# Minibinder against a Fur-family transcriptional regulator

The target is a Fur-family transcriptional regulator from Hydrogenothermaceae; the sequence shown may be one domain of it.

Target sequence: MQRRNTNQRKIIYEIVKSTNIHPTADWIYEKARLYIPNISLGTVYRNLKILKEEGFITEINDGKQSRFDARTDRHYHFKCVKCESIYDIGLDMVHINMDLKKLSRKGFKVKDVNIDIEGVCPKCAKGEKLEKNS

Starting design, a 73-residue minibinder: SLIEIASQLTSDQLERLRRIFEKHRPDDEAGQRRAAYEAQRLVRENPDNADVIAMFLVVYLQDPEARRRYEAQ

Here is the predicted structure of the unmutated complex.
């Protein structure tokens, strides 16, 4: 592995880690160009793939494009259907009851549970409230 | 850490970076962008450790906690 590629990957990781907006590859590329003027979009994609494979970042598909998250603790995402913003939701906010014994008795072997939350974010909900009241 | 990265930079490079950050406080995105843009000359002038300078820039500008620890030295 070339030394230059390792340093570029670290810089890309720091850019993803620096924000909670769940950035796209294009956003990451524009930021990376500030520090590495000759970096290509292809290099950004390759390093994002490696960072994901190594467990440093998570890829989120928002139905249109991939977004990236450097947060390593388990959490969930809320997608606003109005503005398409993605918010982090902590485990303490989600309480779902699953009867694992009943699933097991029916022959299901549960390996993981993934929760995707969609709705209207607080910012857009204020707009809906104002719209309905006017 | 910024201390570890800084140990790989020359005294001249660190002083020039310090002056850039004093001129362009990185308190918001606009200040961060201005500092990064002005620092591009330093990166170009120092090809042998450009990657180290770029790493210092991205951590200092994008990680407020790392910046605070570095400045507390």
């Amino acid at each position: 592995m070339q030394r230059r590629n390792t340093n570029q990957r670290k810089i890309i990781y720091e850019i993803v880690k620096s924000t909670n907006i769940h950035p796209t590859a294009d956003w990451i590329y524009e930021k990376a160009r500030l520090y590495i003027p000759n970096i290509s979009l292809g290099t950004v994609y390759r390093n994002l793939k490696i960072l994901k494979e190594e467990g440093f970042i998570t890829e989120i598909n928002d139905g249109k494009q991939s977004r990236f998250d450097a947060r390593t603790d388990r959490h969930y995402h809320f997608k606003c259907v109005k503005c398409e913003s993605i918010y982090d939701i902590g485990l303490d906010m989600v309480h779902i009851n699953m009867d694992l014994k009943k699933l097991s008795r029916k022959g299901f072997k549960v390996k993981d549970v993934n929760i995707d939350i969609e709705g209207v974010c607080p910012k857009c909900a204020k707009g809906e409230k104002l719209e309905k009241n006017s | 850490s910024l201390i570890e990265i800084a140990s790989q930079l020359t005294s001249d490079q660190l002083e020039r970076l310090r002056r850039i950050f004093e001129k362009h406080r990185p308190d918001d995105e606009a200040g961060q962008r201005r500092a990064a843009y002005e620092a591009q000359r330093l990166v170009r002038e120092n090809p042998d450790n450009a990657d180290v300078i770029a790493m210092f820039l991205v951590v200092y500008l994008q990680d407020p906690e790392a910046r605070r620890r570095y400045e507390a030295q």

Everything said here about structures and effects is the output of a structural model: likely, but not verified by experiment.

## A54Y

The starting design was the first current lead. Its A54, on helix 4, packed against the target's Y35. This variant replaced that small side chain with a large aromatic one. The way I see it, A54Y is a predicted loss for binding, and a large one. The model no longer settled on a placement it could trust, so there are no new contacts to read. A likely reason is size: a tyrosine needs much more room than an alanine where the binder sits close to Y35. The current lead stayed as it was.

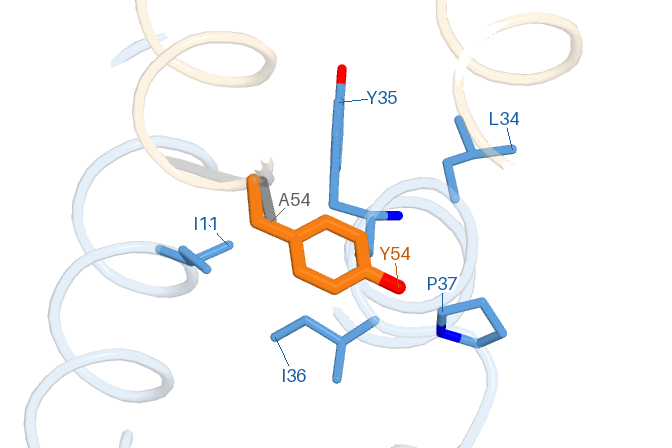
Close-up of A54Y laid onto the earlier design's pose, with the old side chain gray, the new one orange and target residues I11, L34, Y35, I36 and P37 blue. Dashes in these pictures mark polar contacts in a single prediction; a bond that most other predictions lack is treated as absent in the text.

## Q40R and L57D

Two changes were made together. On helix 3, the binder's Q40 hydrogen-bonded to the backbone of the target's L34; on helix 4, its L57 packed against the target's Y35. What the Q40R, L57D variant does to predicted binding, relative to the current lead, is reduce it by a wide margin. No reliable placement came out of the model. L57D swapped a greasy contact for a negative charge, which probably suits the face of Y35 poorly, but the pair cannot be separated, so Q40R may share the blame. Neither change was kept.

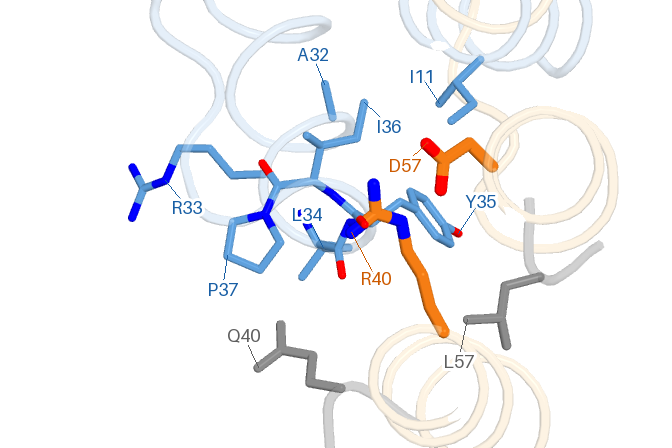
Close-up of Q40R and L57D laid onto the earlier design's pose, with target residues I11, A32, R33, L34, Y35, I36 and P37.

## D51H

D51 lies on the binder's helix 4, where it packed against the target's N7. The change put a histidine there, removing the negative charge and adding a ring. D51H is expected to leave binding about as it is. H51 still packed against N7, and the binder's A36 picked up a contact with the target's L34. Since N7 is polar but uncharged, it probably has no strong preference between these two polar side chains. The current lead was not replaced.

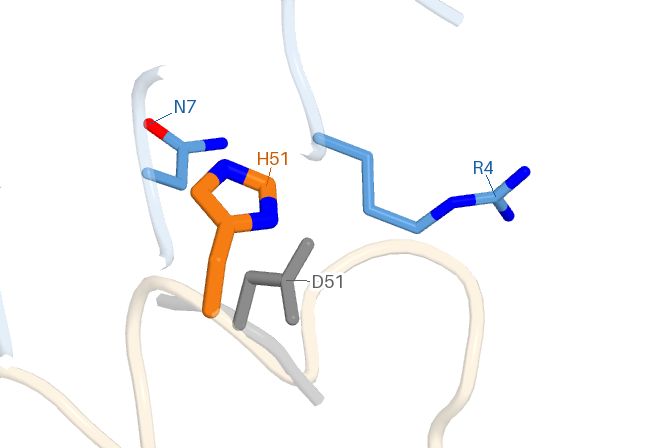
Close-up of D51H, with target residues R4 and N7.

## R33Q and L61V

The binder's R33, on helix 3, sat near the target's K31, two positive charges close together. Its L61, on helix 4, made only marginal contact with the target's Y35. This variant made R33 neutral and trimmed L61 to a valine. Evaluated R33Q with L61V. This binder is predicted to bind about as strongly as the current lead. Q33 left K31 behind and just grazed the target's L34, while V61 touched Y35 as lightly as the leucine had. Removing a repulsion might have been expected to help, but the contacts don't show why it made no difference. The lead carried on without either change.

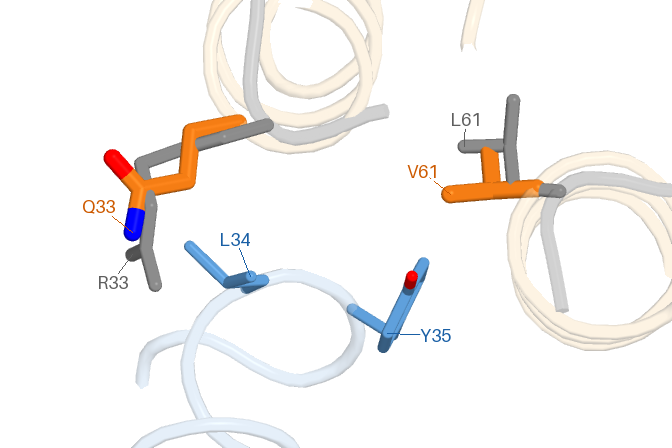
Close-up of R33Q and L61V, with target residues L34 and Y35.

## L57Q

This variant changed L57 alone, the helix 4 leucine that packed against the target's Y35. Glutamine is similar in length but ends in a polar amide. Now, when it comes to L57Q, predicted binding to the target gets much worse. The model gave no dependable placement, so the fate of the Y35 contact is unknown. The likely cost is the loss of a greasy surface against the aromatic ring. The leucine stayed.

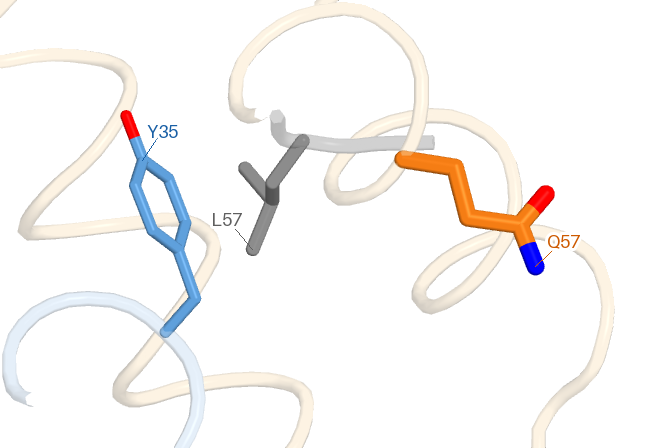
Close-up of L57Q laid onto the earlier design's pose, with target residue Y35.

## R41E and M55Y

The binder's R41, on helix 3, had no steady contact with the target. Its M55, on helix 4, packed against the target's K10 and I11. The variant reversed the charge at 41 and put an aromatic ring at 55. The R41E, M55Y variant was built from the current lead. Toward the target, it is predicted to be by far the stronger binder. Y55 kept both K10 and I11, E41 still touched nothing steadily, and the binder's L61 now packed against the target's Y35. A broad aromatic side chain plausibly suits a patch made of one greasy residue and one long, positively charged one. The two changes were never tested apart, so the credit stays shared. Both were carried forward in the new lead.

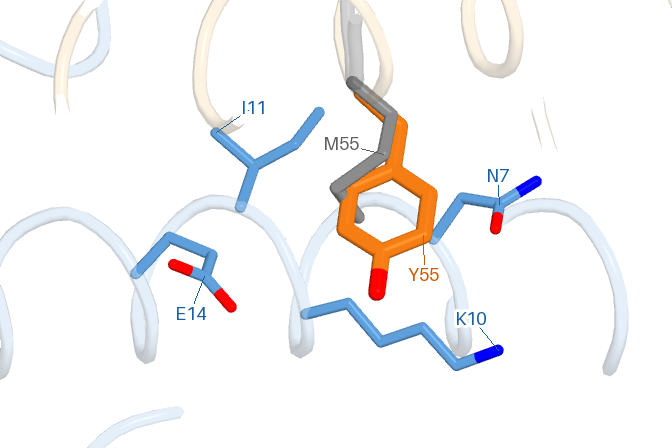
Close-up of M55Y, with target residues N7, K10, I11 and E14.

## Q62R

Near the end of helix 4, the binder's Q62 hydrogen-bonded to the target's S18 and Y35 and also packed against S18. Arginine is longer and positively charged. The way I see it, Q62R is a predicted gain for binding. R62 kept its hydrogen bond to S18 and its packing there. It gave up the hydrogen bond to Y35 but packed against that residue instead, and the binder's A36 gained contact with the target's L34. The longer side chain can probably cover more of the target's surface while still serving S18. This change stood alone, so the gain can be traced to it, and R62 became part of the lead.

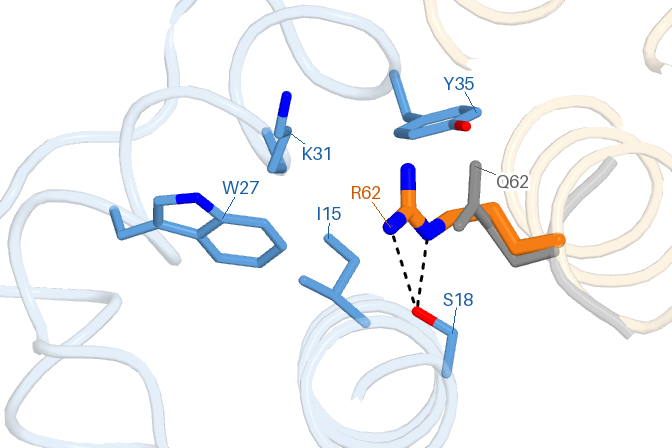
Close-up of Q62R, with target residues I15, S18, W27, K31 and Y35.

## Y55E and V58A

Both changes fell on helix 4. The binder's Y55 packed against the target's K10 and I11, and its V58 packed against the target's I11, E14 and Y35. The variant made the first acidic and cut the second down to alanine. What the Y55E, V58A variant does to predicted binding, relative to the current lead, is reduce it sharply. The model could not place it with confidence. An acid could in principle attract K10, but it offers I11 little, and alanine has less greasy surface than valine. Either loss could matter; the pair does not say which. The lead kept Y55 and V58.

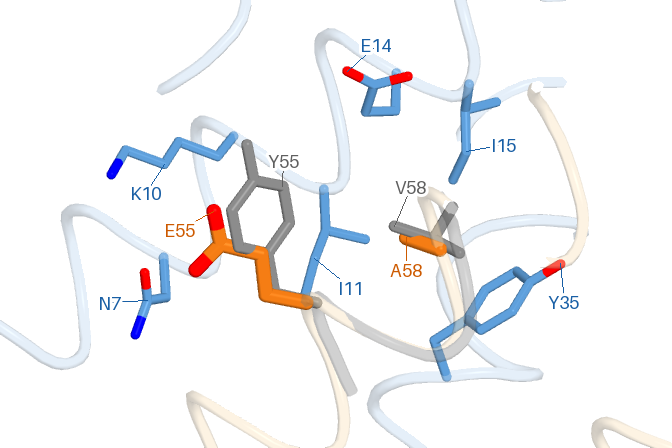
Close-up of V58A and Y55E laid onto the earlier design's pose, with target residues N7, K10, I11, E14, I15 and Y35.

## Y55R and L57N

Here Y55, which rested on the target's K10 and I11, became a positively charged arginine. L57, which packed against the target's Y35, became a short polar asparagine. Y55R with L57N is expected to weaken binding greatly. Again there was no trustworthy placement to inspect. Arginine brings a positive charge toward K10, which is also positive, and that repulsion is a reasonable suspect, though L57N may have done as much harm. The lead did not change.

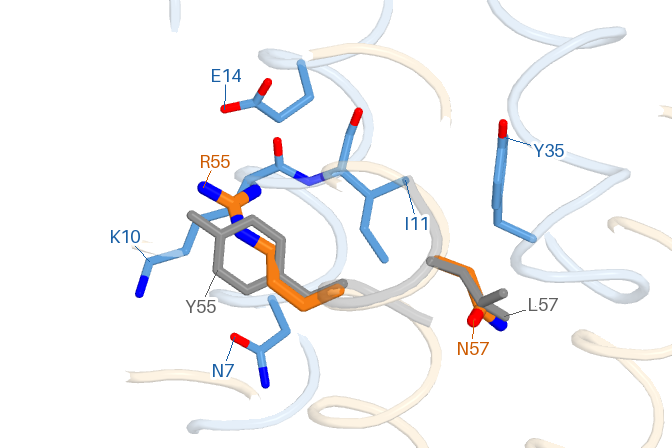
Close-up of Y55R and L57N laid onto the earlier design's pose, with target residues N7, K10, I11, E14 and Y35.

## E29Q and A54P

On helix 3, the binder's E29 formed a salt bridge with the target's K31. On helix 4, its A54 packed against the target's Y35. The variant neutralized the first and placed a proline at the second. Evaluated E29Q with A54P. This binder is predicted to bind far more weakly than the current lead. Q29 hardly met K31, while P54 still packed against Y35. The lost charge pairing is a visible cost, but proline also tends to disturb a helix, so the blame can't be assigned. Both original residues were retained.

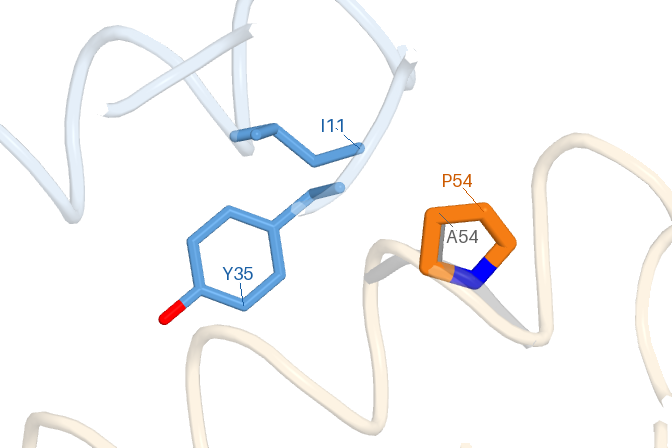
Close-up of A54P, with target residues I11 and Y35.

## A36V

A36, on the binder's helix 3, packed against the target's L34 and Y35. Valine is just as greasy but bulkier. Now, when it comes to A36V, predicted binding to the target gets worse. V36 held on to both L34 and Y35, yet two neighbors let go: the binder's R33 lost its packing on L34, and its L61 lost its packing on Y35. The extra bulk probably disturbed a close fit. Alanine remained in the lead.

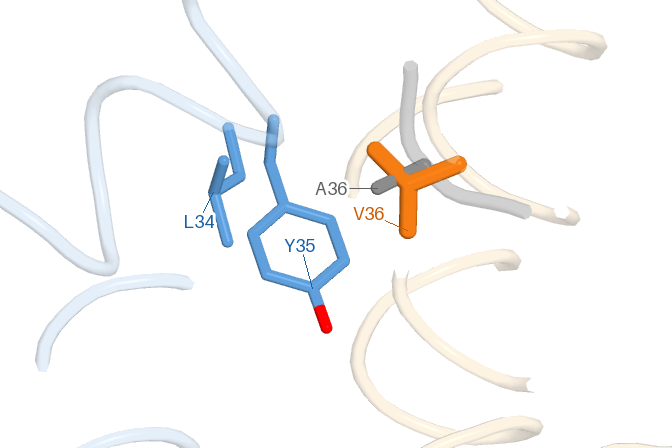
Close-up of A36V, with target residues L34 and Y35.

## D51Q

This variant returned to D51, which packed against the target's N7, and made it a neutral, slightly longer glutamine. The D51Q variant was built from the current lead. Toward the target, it is predicted to be neither clearly stronger nor clearly weaker. Q51 packed against N7 just as the aspartate had. The negative charge apparently contributes little here, in keeping with what histidine showed at the same position. D51 stayed in the lead.

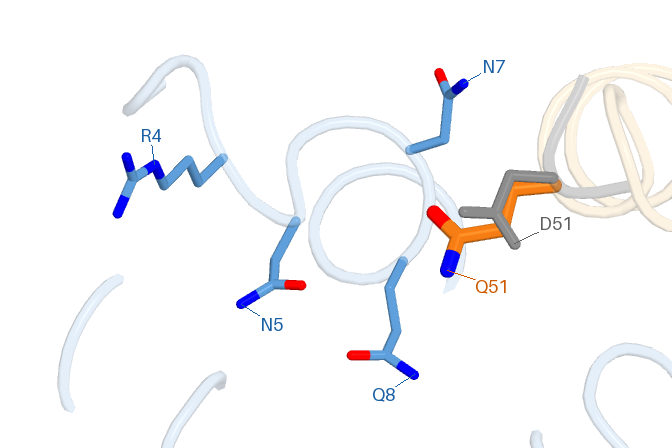
Close-up of D51Q, with target residues R4, N5, N7 and Q8.

## V59E and R62A

The binder's V59, on helix 4, packed against the target's E14. Its R62 hydrogen-bonded to S18 and packed against S18 and Y35. The variant made the first acidic and stripped the second to alanine. The way I see it, V59E with R62A is a predicted loss for binding, and a heavy one. E59 sat near E14, negative against negative, and A62 had only a faint touch on S18. The binder's L61 also lost its packing on Y35. Repulsion and missing contacts are both plausible causes, and they cannot be weighed separately. The lead kept V59 and R62.

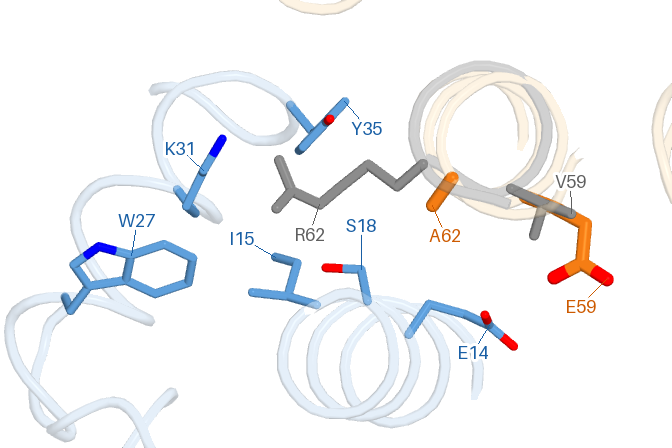
Close-up of R62A and V59E, with target residues E14, I15, S18, W27, K31 and Y35.

## A54I and L61F

Both changes enlarged greasy side chains on helix 4. The binder's A54 and L61 each packed against the target's Y35. What the A54I, L61F variant does to predicted binding, relative to the current lead, is reduce it substantially. I54 kept Y35 and added the target's I11, but F61 only brushed Y35. Elsewhere, the binder's A36 lost L34, Q40 lost its hydrogen bond to the backbone of L34, and R62 lost its packing on Y35. The added bulk probably cost more in neighboring contacts than it earned, though which change did it is open. Neither was adopted.

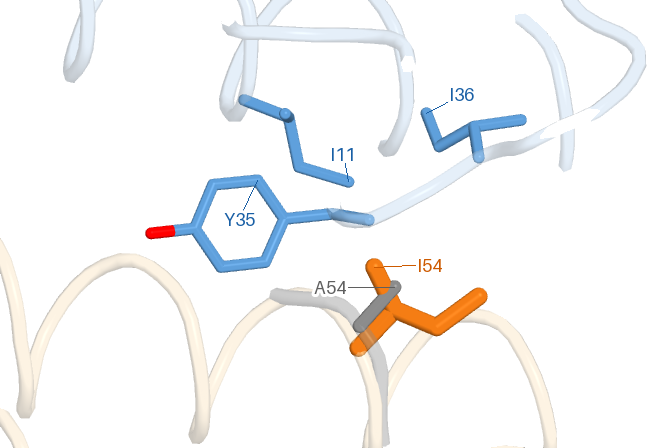
Close-up of A54I, with target residues I11, Y35 and I36.

## Y37L and L57T

The binder's Y37, on helix 3, had no steady contact with the target, while L57, on helix 4, packed against Y35. The variant put a leucine at 37 and a small, partly polar threonine at 57. Y37L with L57T is expected to improve binding. L37 now packed against the target's L34, and T57 still packed against Y35. The binder's Q40 also gained packing on L34 and a hydrogen bond to the backbone of the target's R33. Greasy L37 meeting greasy L34 is a likely contributor, but the effect of L57T alone is unknown. Both changes entered the new lead.

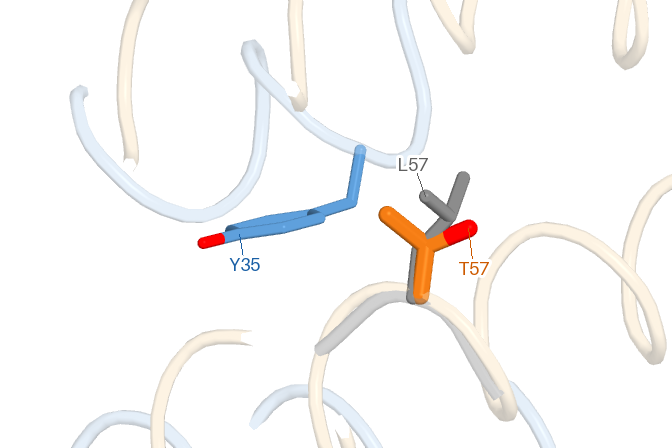
Close-up of L57T, with target residue Y35.

## E29Y and A36D

Both positions are on helix 3. The binder's E29 held its salt bridge with the target's K31, and A36 packed against L34 and Y35. The variant placed a tyrosine at 29 and an aspartate at 36. Evaluated E29Y with A36D. This binder is predicted to bind far more weakly than the current lead. D36 kept its packing and even gained a hydrogen bond to Y35, but Y29 had no steady contact. The binder's R33 and L37 both lost L34, and Q40 lost the backbone of R33. One new hydrogen bond probably could not offset the missing salt bridge and packing. The lead was unchanged.

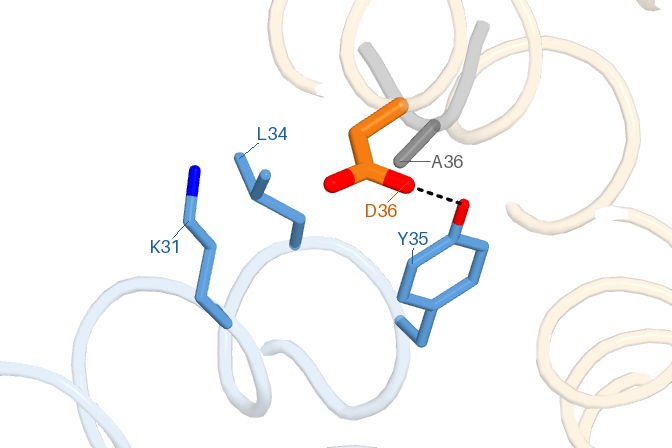
Close-up of A36D, with the old binder laid onto the new pose and target residues K31, L34 and Y35.

## D63Y

D63 sits in the loop after the binder's helix 4, close to the target's E14, which carries the same negative charge. The change replaced it with a large, neutral aromatic. Now, when it comes to D63Y, predicted binding to the target gets much worse. The model found no convincing placement. Taking away a like charge might have been expected to help, and nothing in the contacts explains why it didn't. D63 stayed.

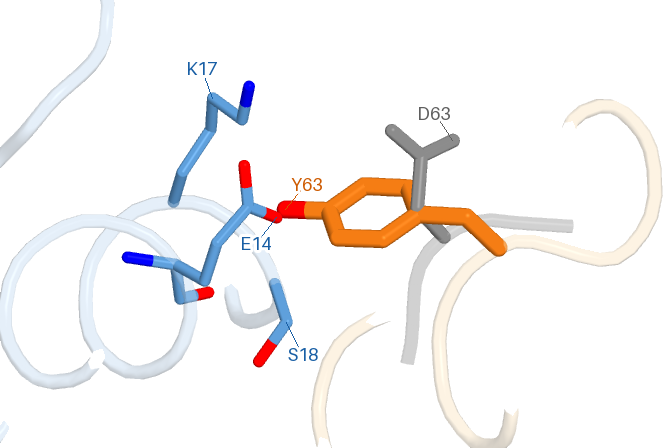
Close-up of D63Y laid onto the earlier design's pose, with target residues E14, K17 and S18.

## The overall best design

The best design is the Y37L, L57T variant, which also carries R41E, M55Y and Q62R from earlier leads. It is predicted to bind far more strongly than the starting design, with a confidently modelled interface.

Final design: SLIEIASQLTSDQLERLRRIFEKHRPDDEAGQRRAALEAQELVRENPDNADVIAYFTVVYLRDPEARRRYEAQ

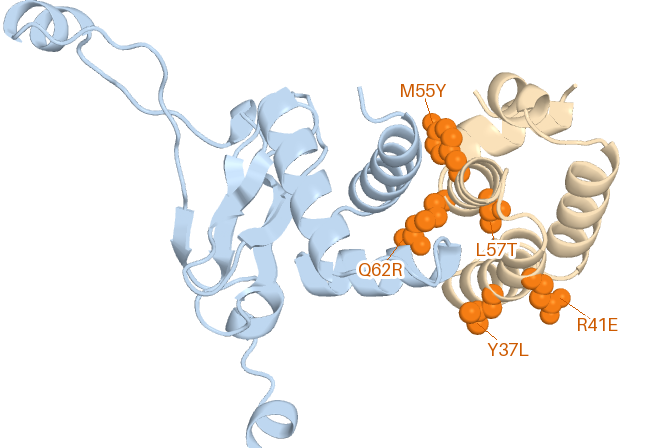
The whole final complex, with the target pale blue, the binder pale orange and the side chains that differ from the start shown as orange spheres.

## What this target wants from a binder

The predictions favor two binder helices gripping the target's Y35 and the residues around it. On helix 4, position 54 is best left as a small alanine: tyrosine failed there alone, and proline and isoleucine failed in company. Position 55 seems to want a broad aromatic over K10 and I11, and charged replacements did badly, though always alongside another change. Position 57 accepted leucine or threonine against Y35, but not glutamine; aspartate and asparagine also failed, each in a pair. Valines at 58 and 59 are worth keeping, with an acid at 59 best avoided near E14. Arginine at 62 is the most clearly supported gain, reaching both S18 and Y35.

On helix 3, the predictions favor an acid at 29 to pair with K31, a small alanine at 36, a greasy leucine at 37 to meet L34, and glutamine at 40 for the target's backbone. Only the harm from extra bulk at 36 was seen in isolation. Position 51, beside N7, is tolerant and offers room for other needs. D63 should be left alone, even though the reason is unclear.